Editing an antibody against a probable Fe(2+)-trafficking protein

The target, from Gammaproteobacteria: MSKIFCKKYQTELDALNIAPVPGEKGQYIKDNYSAKAWSDWLDLQTMLINENQLDLSNKENRKWLNDQMEKYLNNSDYQKPSGYIPQ

The starting antibody Fv: VH: QVQLVESGPALVKPTQTLTLTCSFSGFSLDDDDYIDSWIRQPPGKALEWLALISSDDNKYYSSSLKTRLTISKDTSKSQVVLTMTNMDPVDTATYYCARIEAFLGGSFSAFRLWGRGTLVTVSS VL: QPVLTQPPSASGTPGQRVTISCSGSSSFLRLAQLSWYQQVPGTAPKLLIYGNILRPSGVPDRFSGSKSATSASLAISGLQSEDEADYYCAAAGYTSDDPIVFGGGTKLTVL

Modelled complex:
């Protein structure tokens, strides 16, 4: 299991073996963030979808989630659902 | 609404190369982030993932079969193609194409869209 | 090479709650995303659960998912005769050579 310096957690952690989303954004995430950071984002995304009852067939909801992802990865001000415990 | 249809059915002899095409049709207005995949199911047995290709041409293969598989796409024909070399009777199965759409929580999350499947029979 | 293990069969009577388990190693499953599929014989699989617990539009809320570090479960409450089918878990993993792995499947019988 290869290691990477994770920009989110500022430490060496297991790397992603695959780009988690298509395109240049996916390659950037793979090159700069750990598997843990991505997995923690997916857990947060699930909580955001449930708390806001998002219909993911709606393109504006998908755009909003992508914006939350960017804020999360950059440690900016993203929405924190009820019961969320930052890792 | 996107629909997926596999080519076939097919009858191949042992050692021959299988080529399957998944054709996409429907009224998709603005969703260009997706991942297409091939999954097979031998009669009475479990689903087995084979390969996937993303909309930006990243390709991944089952580690147990990767030397036999090639996945590609032809965007001008709205098709995804799987090639599998050196077919053997144990490869007899229904082959499905399936799609992960970006709105289901990121890449490699889950297959919402499935083709009807196509039977591939390998017999001497 | 991660492996997902499901019981080969499960059963229940109409109205009951049934759970189907899906287990794997902690090193793989802890960081993976789980999905569940229903397959009526002779048809293609249909997505029931994604993102460990989420239901796509059109799937009734009597289907629910859960996940821990080593296992996941599909629960079906208010069991109906049309729920008789094969059920597969699958994992999407980002730290493995295989990004997608299916479980062995569970045949659910409604008695």
């Amino acid at each position: 299991m290869s290691k990477i310096f994770c920009k989110k957690y500022q430490t060496e952690l297991d790397a992603l073996n695959i780009a988690p989303v298509p395109g240049e954004k996916g390659q950037y995430i793979k090159d700069n963030y750990s598997a843990k950071a991505w997995s923690d984002w997916l857990d947060l995304q699930t909580m955001l979808i449930n708390e806001n009852q998002l219909d993911l067939s709606n393109k504006e909801n998908r755009k909003w989630l992508n914006d939350q992802m960017e804020k999360y990865l950059n440690n900016s001000d993203y929405q924190k659902p009820s019961g969320y415990i930052p890792q | 609404q996107v629909q997926l249809v596999e080519s076939g059915p097919a009858l191949v002899k042992p050692t021959q190369t299988l080529t399957l095409t998944c054709s996409f049709s429907g009224f998709s207005l603005d969703d260009d982030d997706y991942i297409d995949s091939w999954i097979r199911q031998p009669p009475g047995k479990a689903l087995e993932w084979l390969a996937l290709i993303s909309s930006d041409d990243n390709k991944y293969y089952s580690s147990s079969l990767k030397t036999r598989l090639t996945i590609s796409k032809d965007t001008s024909k709205s098709q995804v193609v799987l090639t599998m070399t050196n077919m053997d009777p144990v490869d007899t199965a229904t082959y499905y194409c399936a799609r992960i759409e970006a709105f289901l929580g990121g890449s490699f999350s889950a297959f919402r869209l499935w083709g009807r499947g196509t039977l591939v029979t390998v017999s001497s | 090479q991660p492996v997902l293990t499901q019981p080969p069969s499960a059963s229940g009577t109409p109205g009951q709650r049934v759970t189907i388990s899906c287990s794997g190693s902690s090193s793989f499953l802890r960081l993976a995303q789980l999905s569940w599929y229903q397959q009526v014989p002779g048809t293609a699989p249909k997505l029931l659960i994604y993102g460990n617990i989420l239901r796509p539009s059109g799937v009734p809320d009597r289907f629910s998912g859960s996940k821990s570090a080593t296992s996941a479960s599909l629960a079906i409450s208010g069991l109906q005769s049309e729920d008789e089918a094969d059920y597969y878990c699958a994992a999407a993993g980002y730290t493995s050579d295989d990004p997608i792995v299916f479980g062995g499947g569970t045949k659910l019988t409604v008695l």

Numbering is sequential along each chain. Antibody residues carry VH or VL, and unlabelled ones are the target's. At the outset, VH CDR2 and VL CDR3 meet the target loop around Ile18 and Pro22. VL CDR1 and CDR2 lie against helical Ser39, Leu42, Thr46 and Ile49, while VH CDR3 reaches Leu56 and Arg62.

All structures and outcomes here come from comparing computed models, and none is measured. Each variant is made from the best design so far, the reference.

Variant 1. Leucine in place of VH Tyr60, lysine in place of VH Gly106, tyrosine in place of VL Leu31 and serine in place of VL Thr95 leave predicted binding about the same. VH position 60 gives up its hydrogen bond to the Ala19 backbone and most of its Ile18 contact. Gains may offset this: the larger VL Tyr31 spreads from Ser39 to Ala35 and Lys36, and the VH Lys106 backbone bonds to Gln45.

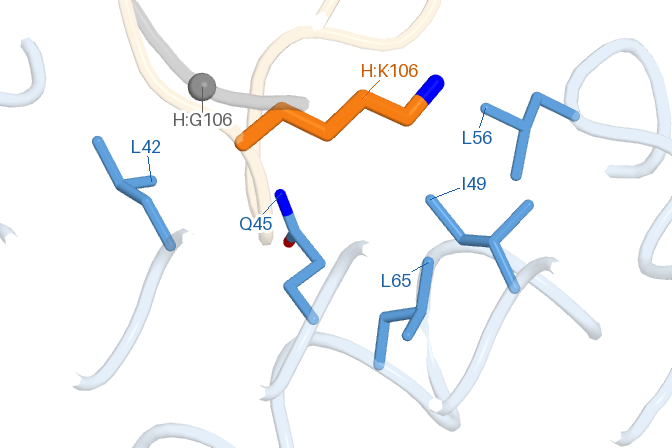
Lysine in place of VH Gly106 near Gln45 and Leu56, with old side chains gray, new ones orange and target residues blue. These views use one predicted model apiece and draw its polar contacts as dashes; the text counts only contacts that most of the models share.

Variant 2. With tryptophan in place of VH Asp30, serine in place of VL Gln33, histidine in place of VL Leu54 and valine in place of VL Thr95, predicted binding is far weaker. VH Trp30 loses Lys59, the short VL Ser33 loses Leu42, and VL His54 keeps Ile49 but loses Thr46. VL Val95 preserves its contacts, so thinner coverage of the helix is a plausible cause.

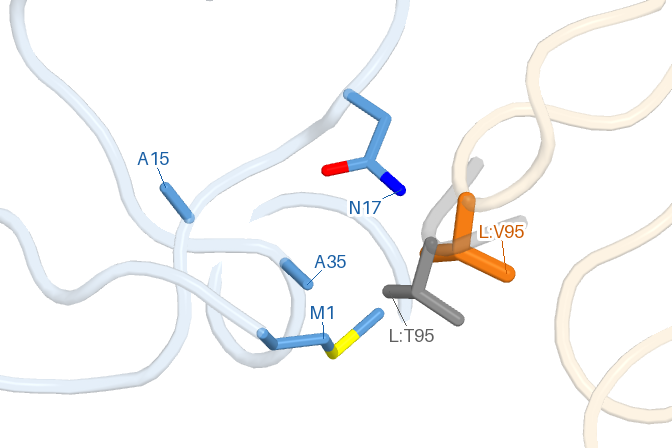
Valine in place of VL Thr95, near Met1 and Asn17.

Variant 3. The effect of proline in place of VH Gly106, arginine in place of framework VL Tyr50 and isoleucine in place of VL Asn52 is that predicted binding gets weaker. VH Pro106 settles against Gln45 and VL Arg50 still meets Leu56, but contacts with Lys59 and Met1 disappear elsewhere. Proline may constrain CDR3, or a charge may suit greasy Leu56 poorly.

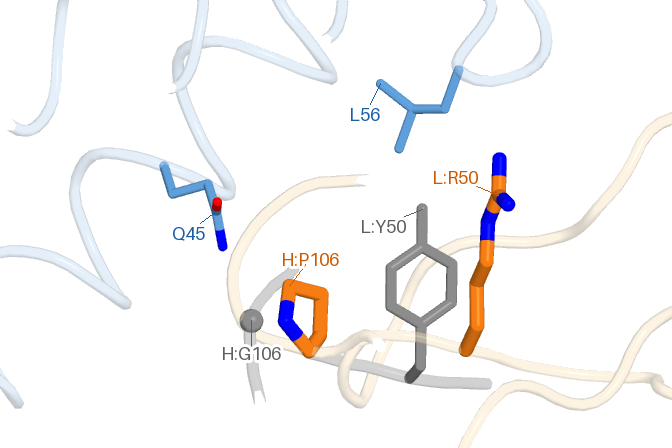
Proline in place of VH Gly106 and arginine in place of VL Tyr50, with Gln45 and Leu56.

Variant 4. Here we examine glutamate in place of VH Asp33, histidine in place of VH Tyr60 and threonine in place of VL Ser96. Predicted binding improves, making this the reference. In CDR1, the longer VH Glu33 reaches Pro22, and neighbouring VH Asp32 gains a salt bridge to Arg62. VH His60 keeps a ring against Ile18 but lacks the bond to Ala19, and VL Thr96 only grazes the loop. No edit can be credited alone.

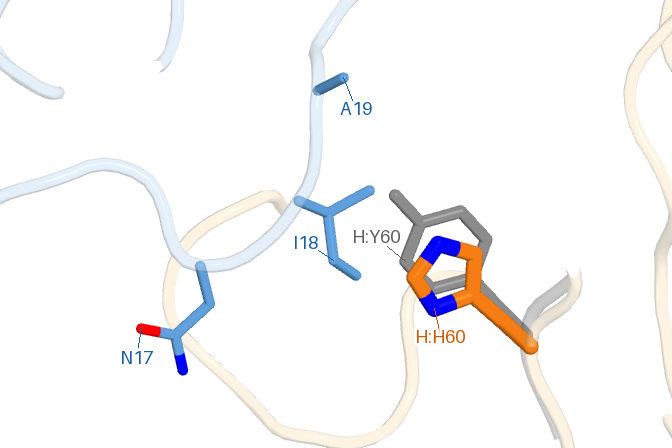
Histidine in place of VH Tyr60, beside Ile18 and Ala19.

Variant 5. Threonine in place of VL Tyr94, in CDR3, takes predicted binding down. The backbone hydrogen bond to Asn17 survives, as does contact with Leu16, and threonine picks up Ile18. But it cannot span to Pro20 and Trp38, and the VH Asp32 salt bridge also goes. This lone edit suggests that the broad aromatic ring matters against these nonpolar residues.

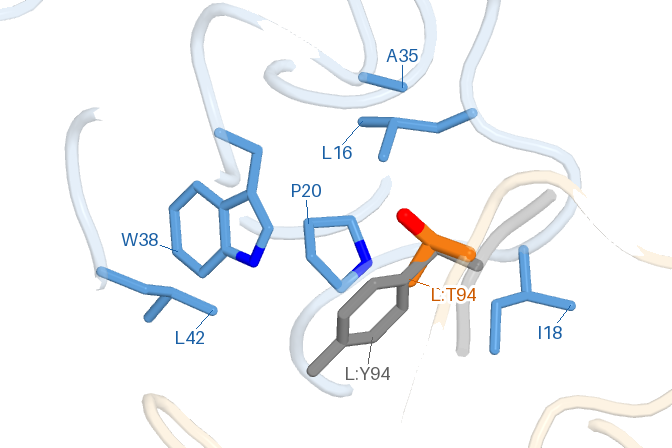
Threonine in place of VL Tyr94, among Leu16, Ile18, Pro20 and Trp38.

Variant 6. Asparagine in place of VH Phe103, phenylalanine in place of both VH Gly106 and VL Tyr50, and serine in place of VL Asp97 put predicted binding level with the reference. VH Asn103 loses Leu56, and VH Phe106 finds no steady partner. VL Phe50 still meets Leu56, so that contact needs no hydroxyl. Renewed VL contacts with Ser39 and Leu42 may compensate.

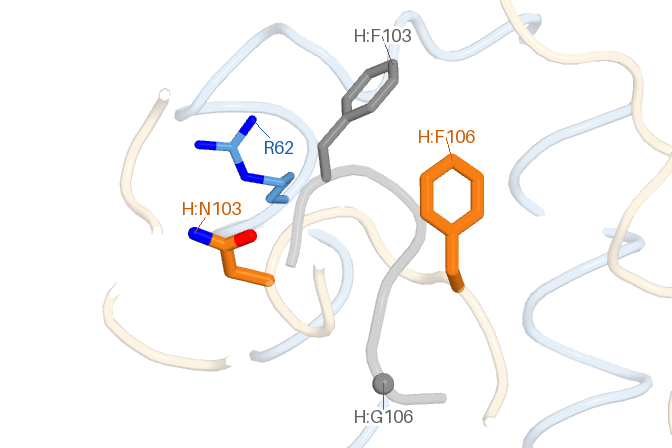
Asparagine in place of VH Phe103 and phenylalanine in place of VH Gly106, with Arg62, the old binder overlaid on the new pose.

Variant 7. According to the model, phenylalanine in place of VH Ile35, aspartate in place of both VH Ser54 and VH Ser107, and valine in place of VH Asp56 make little difference to binding. The larger VH Phe35 extends from Pro22 to Pro20 and Val21. In CDR2, however, VH positions 54 and 56 draw back from Pro22, and valine's side chain cannot hydrogen-bond to Gly23. These changes may cancel.

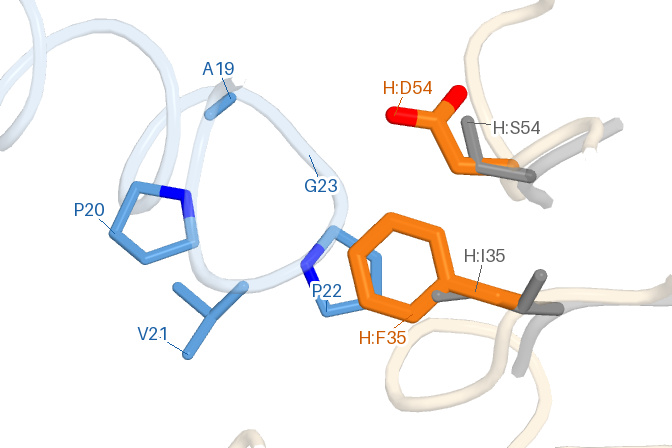
Phenylalanine in place of VH Ile35 and aspartate in place of VH Ser54, along Ala19 to Gly23.

Variant 8. The binder bearing aspartate in place of VH Glu101 is predicted to engage the target more tightly, and becomes the reference. Neither acid makes steady contact with the target, so contacts do not explain the gain. Perhaps the shorter side chain helps shape CDR3.

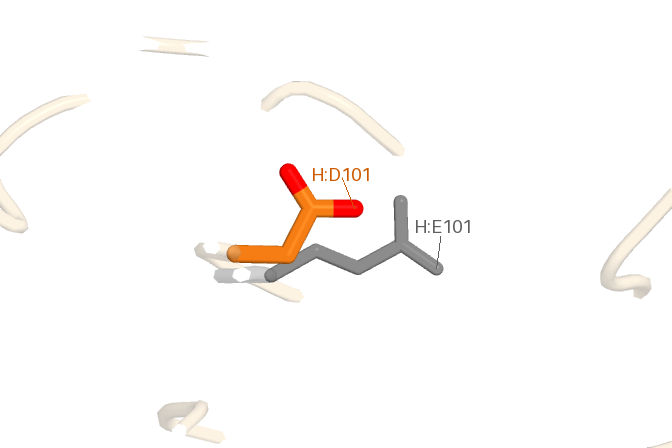
Aspartate in place of VH Glu101, with no target residue near enough to draw.

Variant 9. The effect of glycine in place of VH Asp30, phenylalanine in place of VH Asp56, arginine in place of VH Ser107 and proline in place of VL Gly51 is that modelled binding gets much weaker. The salt bridge to Lys59 and hydrogen bond to Gly23 vanish with the aspartates. VH Arg107 trades Leu42 for hydrogen bonds to Gln45 and Thr46, and the pose shifts, possibly to accommodate its bulk.

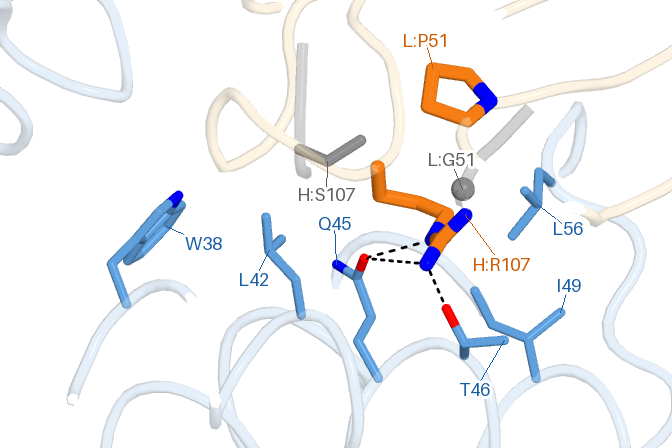
Arginine in place of VH Ser107 and proline in place of VL Gly51, near Leu42, Gln45 and Thr46.

Variant 10. Here we examine leucine in place of VH Ala102, proline in place of VH Phe103 and glycine in place of VH Ser107. Predicted binding falls. VH Pro103 keeps Arg62 but loses Ser57, and VH Gly107 leaves Leu42. VH Leu29 moves onto Ser57 and Arg62, apparently without making up for the altered CDR3.

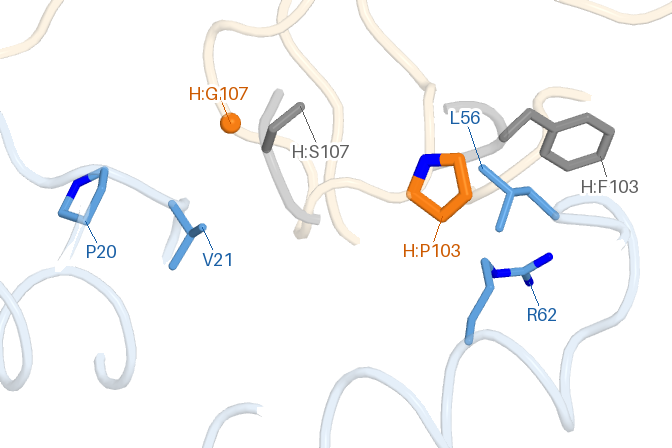
Proline in place of VH Phe103 and glycine in place of VH Ser107, with Pro20, Val21 and Arg62, the old binder overlaid on the new pose.

Variant 11. Glutamate in place of VH His60, alanine in place of VH Gly105, leucine in place of VH Gly106 and lysine in place of VL Arg30 bring predicted binding down. VH Glu60 still meets Ile18, though it sets a charge against a hydrocarbon. VH Leu106 exchanges the backbone bond to Gln45 for contact with Asn66. Either could contribute, but glycine itself seems unnecessary at VH position 106, given variants 1 and 6.

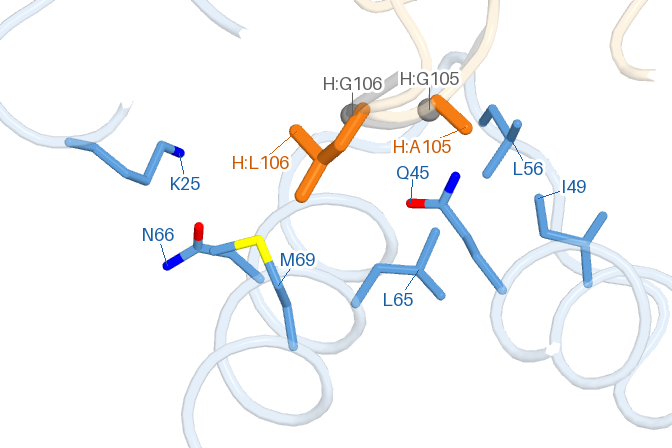
Leucine in place of VH Gly106 and alanine in place of VH Gly105, near Gln45, Leu56 and Asn66.

Variant 12. Glycine in place of VH Phe103 ranks level with the reference in predicted binding. Removing the ring gives up Ser57 and Arg62, and VH Glu33 slips off Pro22. Unlike the ring of VL Tyr94, this one appears dispensable, although it touches the target.

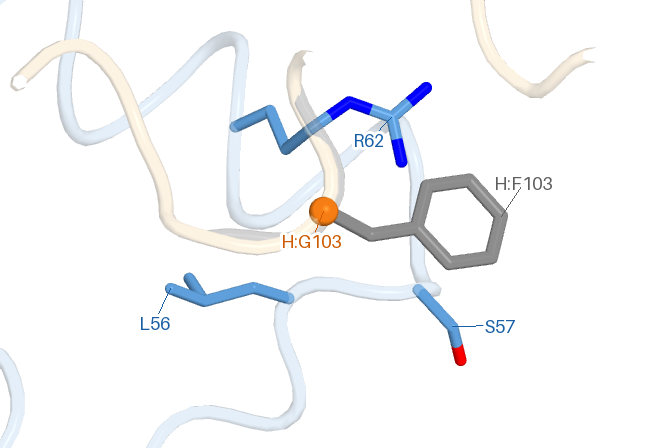
Glycine in place of VH Phe103, near Leu56, Ser57 and Arg62.

Variant 13. From what the model says, lysine in place of VH Ser54 likely leaves binding unchanged. It keeps Pro22 and reaches far enough to hydrogen-bond to the Ala19 backbone. Meanwhile, VL Tyr94 swaps packing against Ile18 for a backbone bond. Exposed hydrogen bonds compete with water, which may explain the flat result.

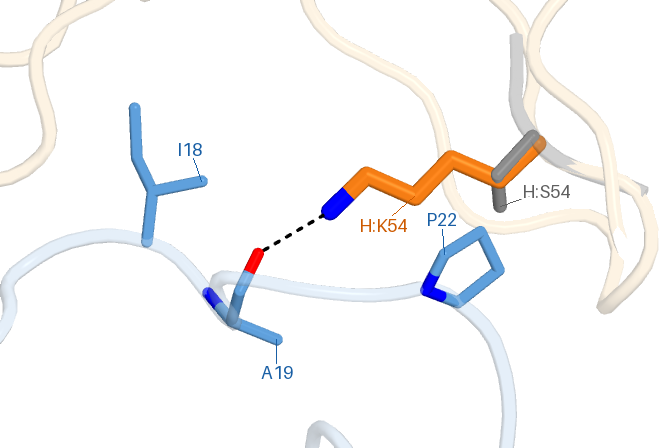
Lysine in place of VH Ser54, beside Ile18, Ala19 and Pro22.

Variant 14. With aspartate in place of VH Glu33, tyrosine in place of VH His60 and arginine in place of VL Gln33, the binder is predicted to hold about as tightly as the reference. The VH reversions loosen contact with Pro22 and restore the bond to Ala19. VL Arg33 keeps Leu42, hydrogen-bonds to its backbone and to Thr46, and pairs with acidic Asp43. The reversions could be masking a benefit.

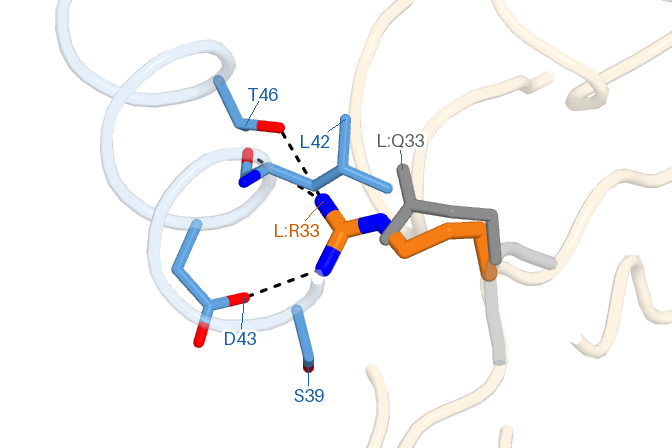
Arginine in place of VL Gln33, with Leu42, Asp43 and Thr46.

Variant 15. The effect of asparagine in place of VH Asp32, arginine in place of both VH Ser107 and VL Asn52, and aspartate in place of VL Gly93 is that predicted binding weakens. Neutral VH Asn32 loses the salt bridge to Arg62, while VL Arg52 gains one to Asp43. VH Arg107 leaves Leu42 for Gln45 and Asn66. Perhaps more telling, VL Tyr94 loses Leu16 and Trp38.

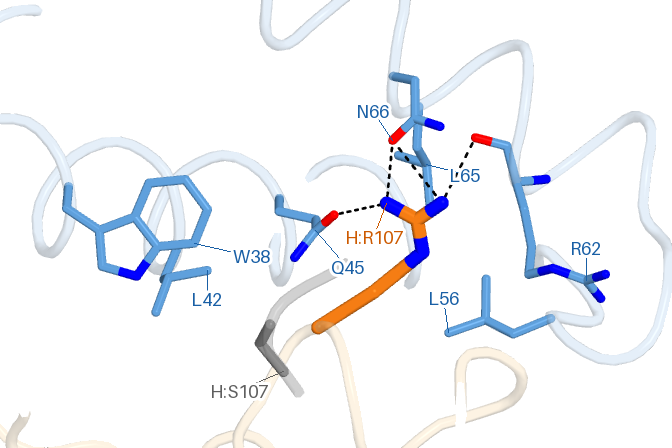
Arginine in place of VH Ser107, near Leu42, Gln45 and Asn66.

Variant 16. Here we examine leucine in place of VH Phe108, glycine in place of VL Arg30, serine in place of VL Gly93 and glutamate in place of VL Asp97. Predicted binding improves, and this becomes the reference. VH position 108 moves from Val21 and Pro22 to Ile18, joined by VH Leu52. The edited VL residues make little contact, but VL Leu31 regains Ser39 and VL Gln33 bonds to the Leu42 backbone. Closer aliphatic packing around Ile18 is a plausible contributor.

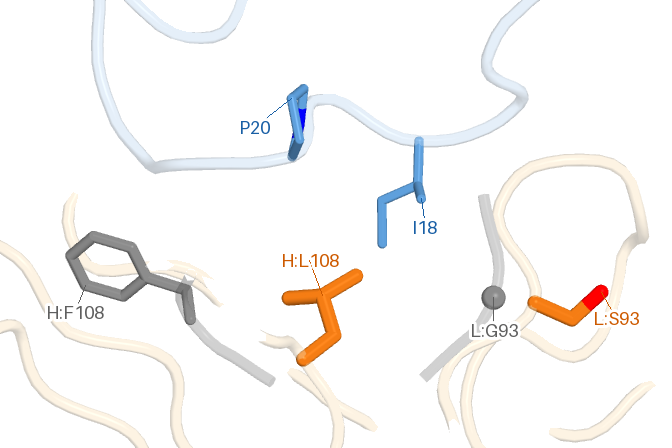
Leucine in place of VH Phe108 and serine in place of VL Gly93, with Ile18 and Pro20, the old binder overlaid on the new pose.

The best design carries the edits of variants 4, 8 and 16, and its predicted binding is far better than at the start, with a confidently modelled interface.

Its sequence: VH: QVQLVESGPALVKPTQTLTLTCSFSGFSLDDDEYIDSWIRQPPGKALEWLALISSDDNKHYSSSLKTRLTISKDTSKSQVVLTMTNMDPVDTATYYCARIDAFLGGSLSAFRLWGRGTLVTVSS VL: QPVLTQPPSASGTPGQRVTISCSGSSSFLGLAQLSWYQQVPGTAPKLLIYGNILRPSGVPDRFSGSKSATSASLAISGLQSEDEADYYCAAASYTTEDPIVFGGGTKLTVL

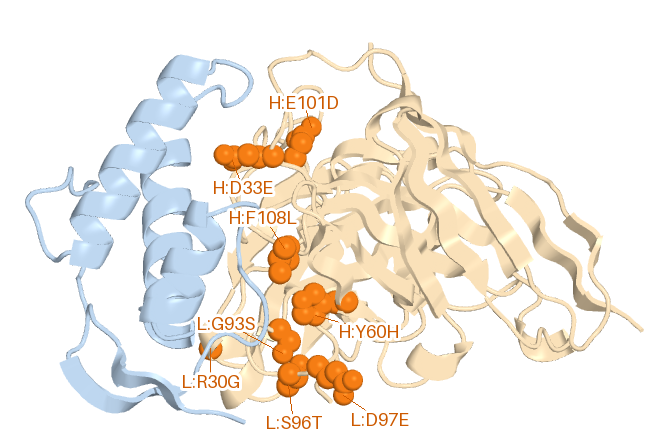
The final complex, target pale blue and binder pale orange, with side chains that differ from the start as orange spheres.

So what does this target want? The predictions favor a large aromatic at VL position 94, covering Leu16, Pro20, Trp38 and Leu42 while its backbone bonds to Asn17. They also favor the shorter acid at VH position 101, for reasons unclear.

Other preferences rest on combined edits. The best model surrounds Ile18 with VH Leu52, His60 and Leu108 and VL Pro99. It bonds VH Asp56 to Gly23 and pairs VH Glu33 with Lys25. Along the helix, it uses a long polar side chain at VL position 33 for Leu42 and Thr46, and aliphatic ones at VL positions 53 and 54 for Thr46, Ile49 and Asn50.

The predictions argue against shrinking VL Tyr94 and, less firmly, against replacing VH Asp30, putting arginine at VH position 107 or introducing proline into CDR3 of VH. They give little reason to add hydrogen bonds for their own sake.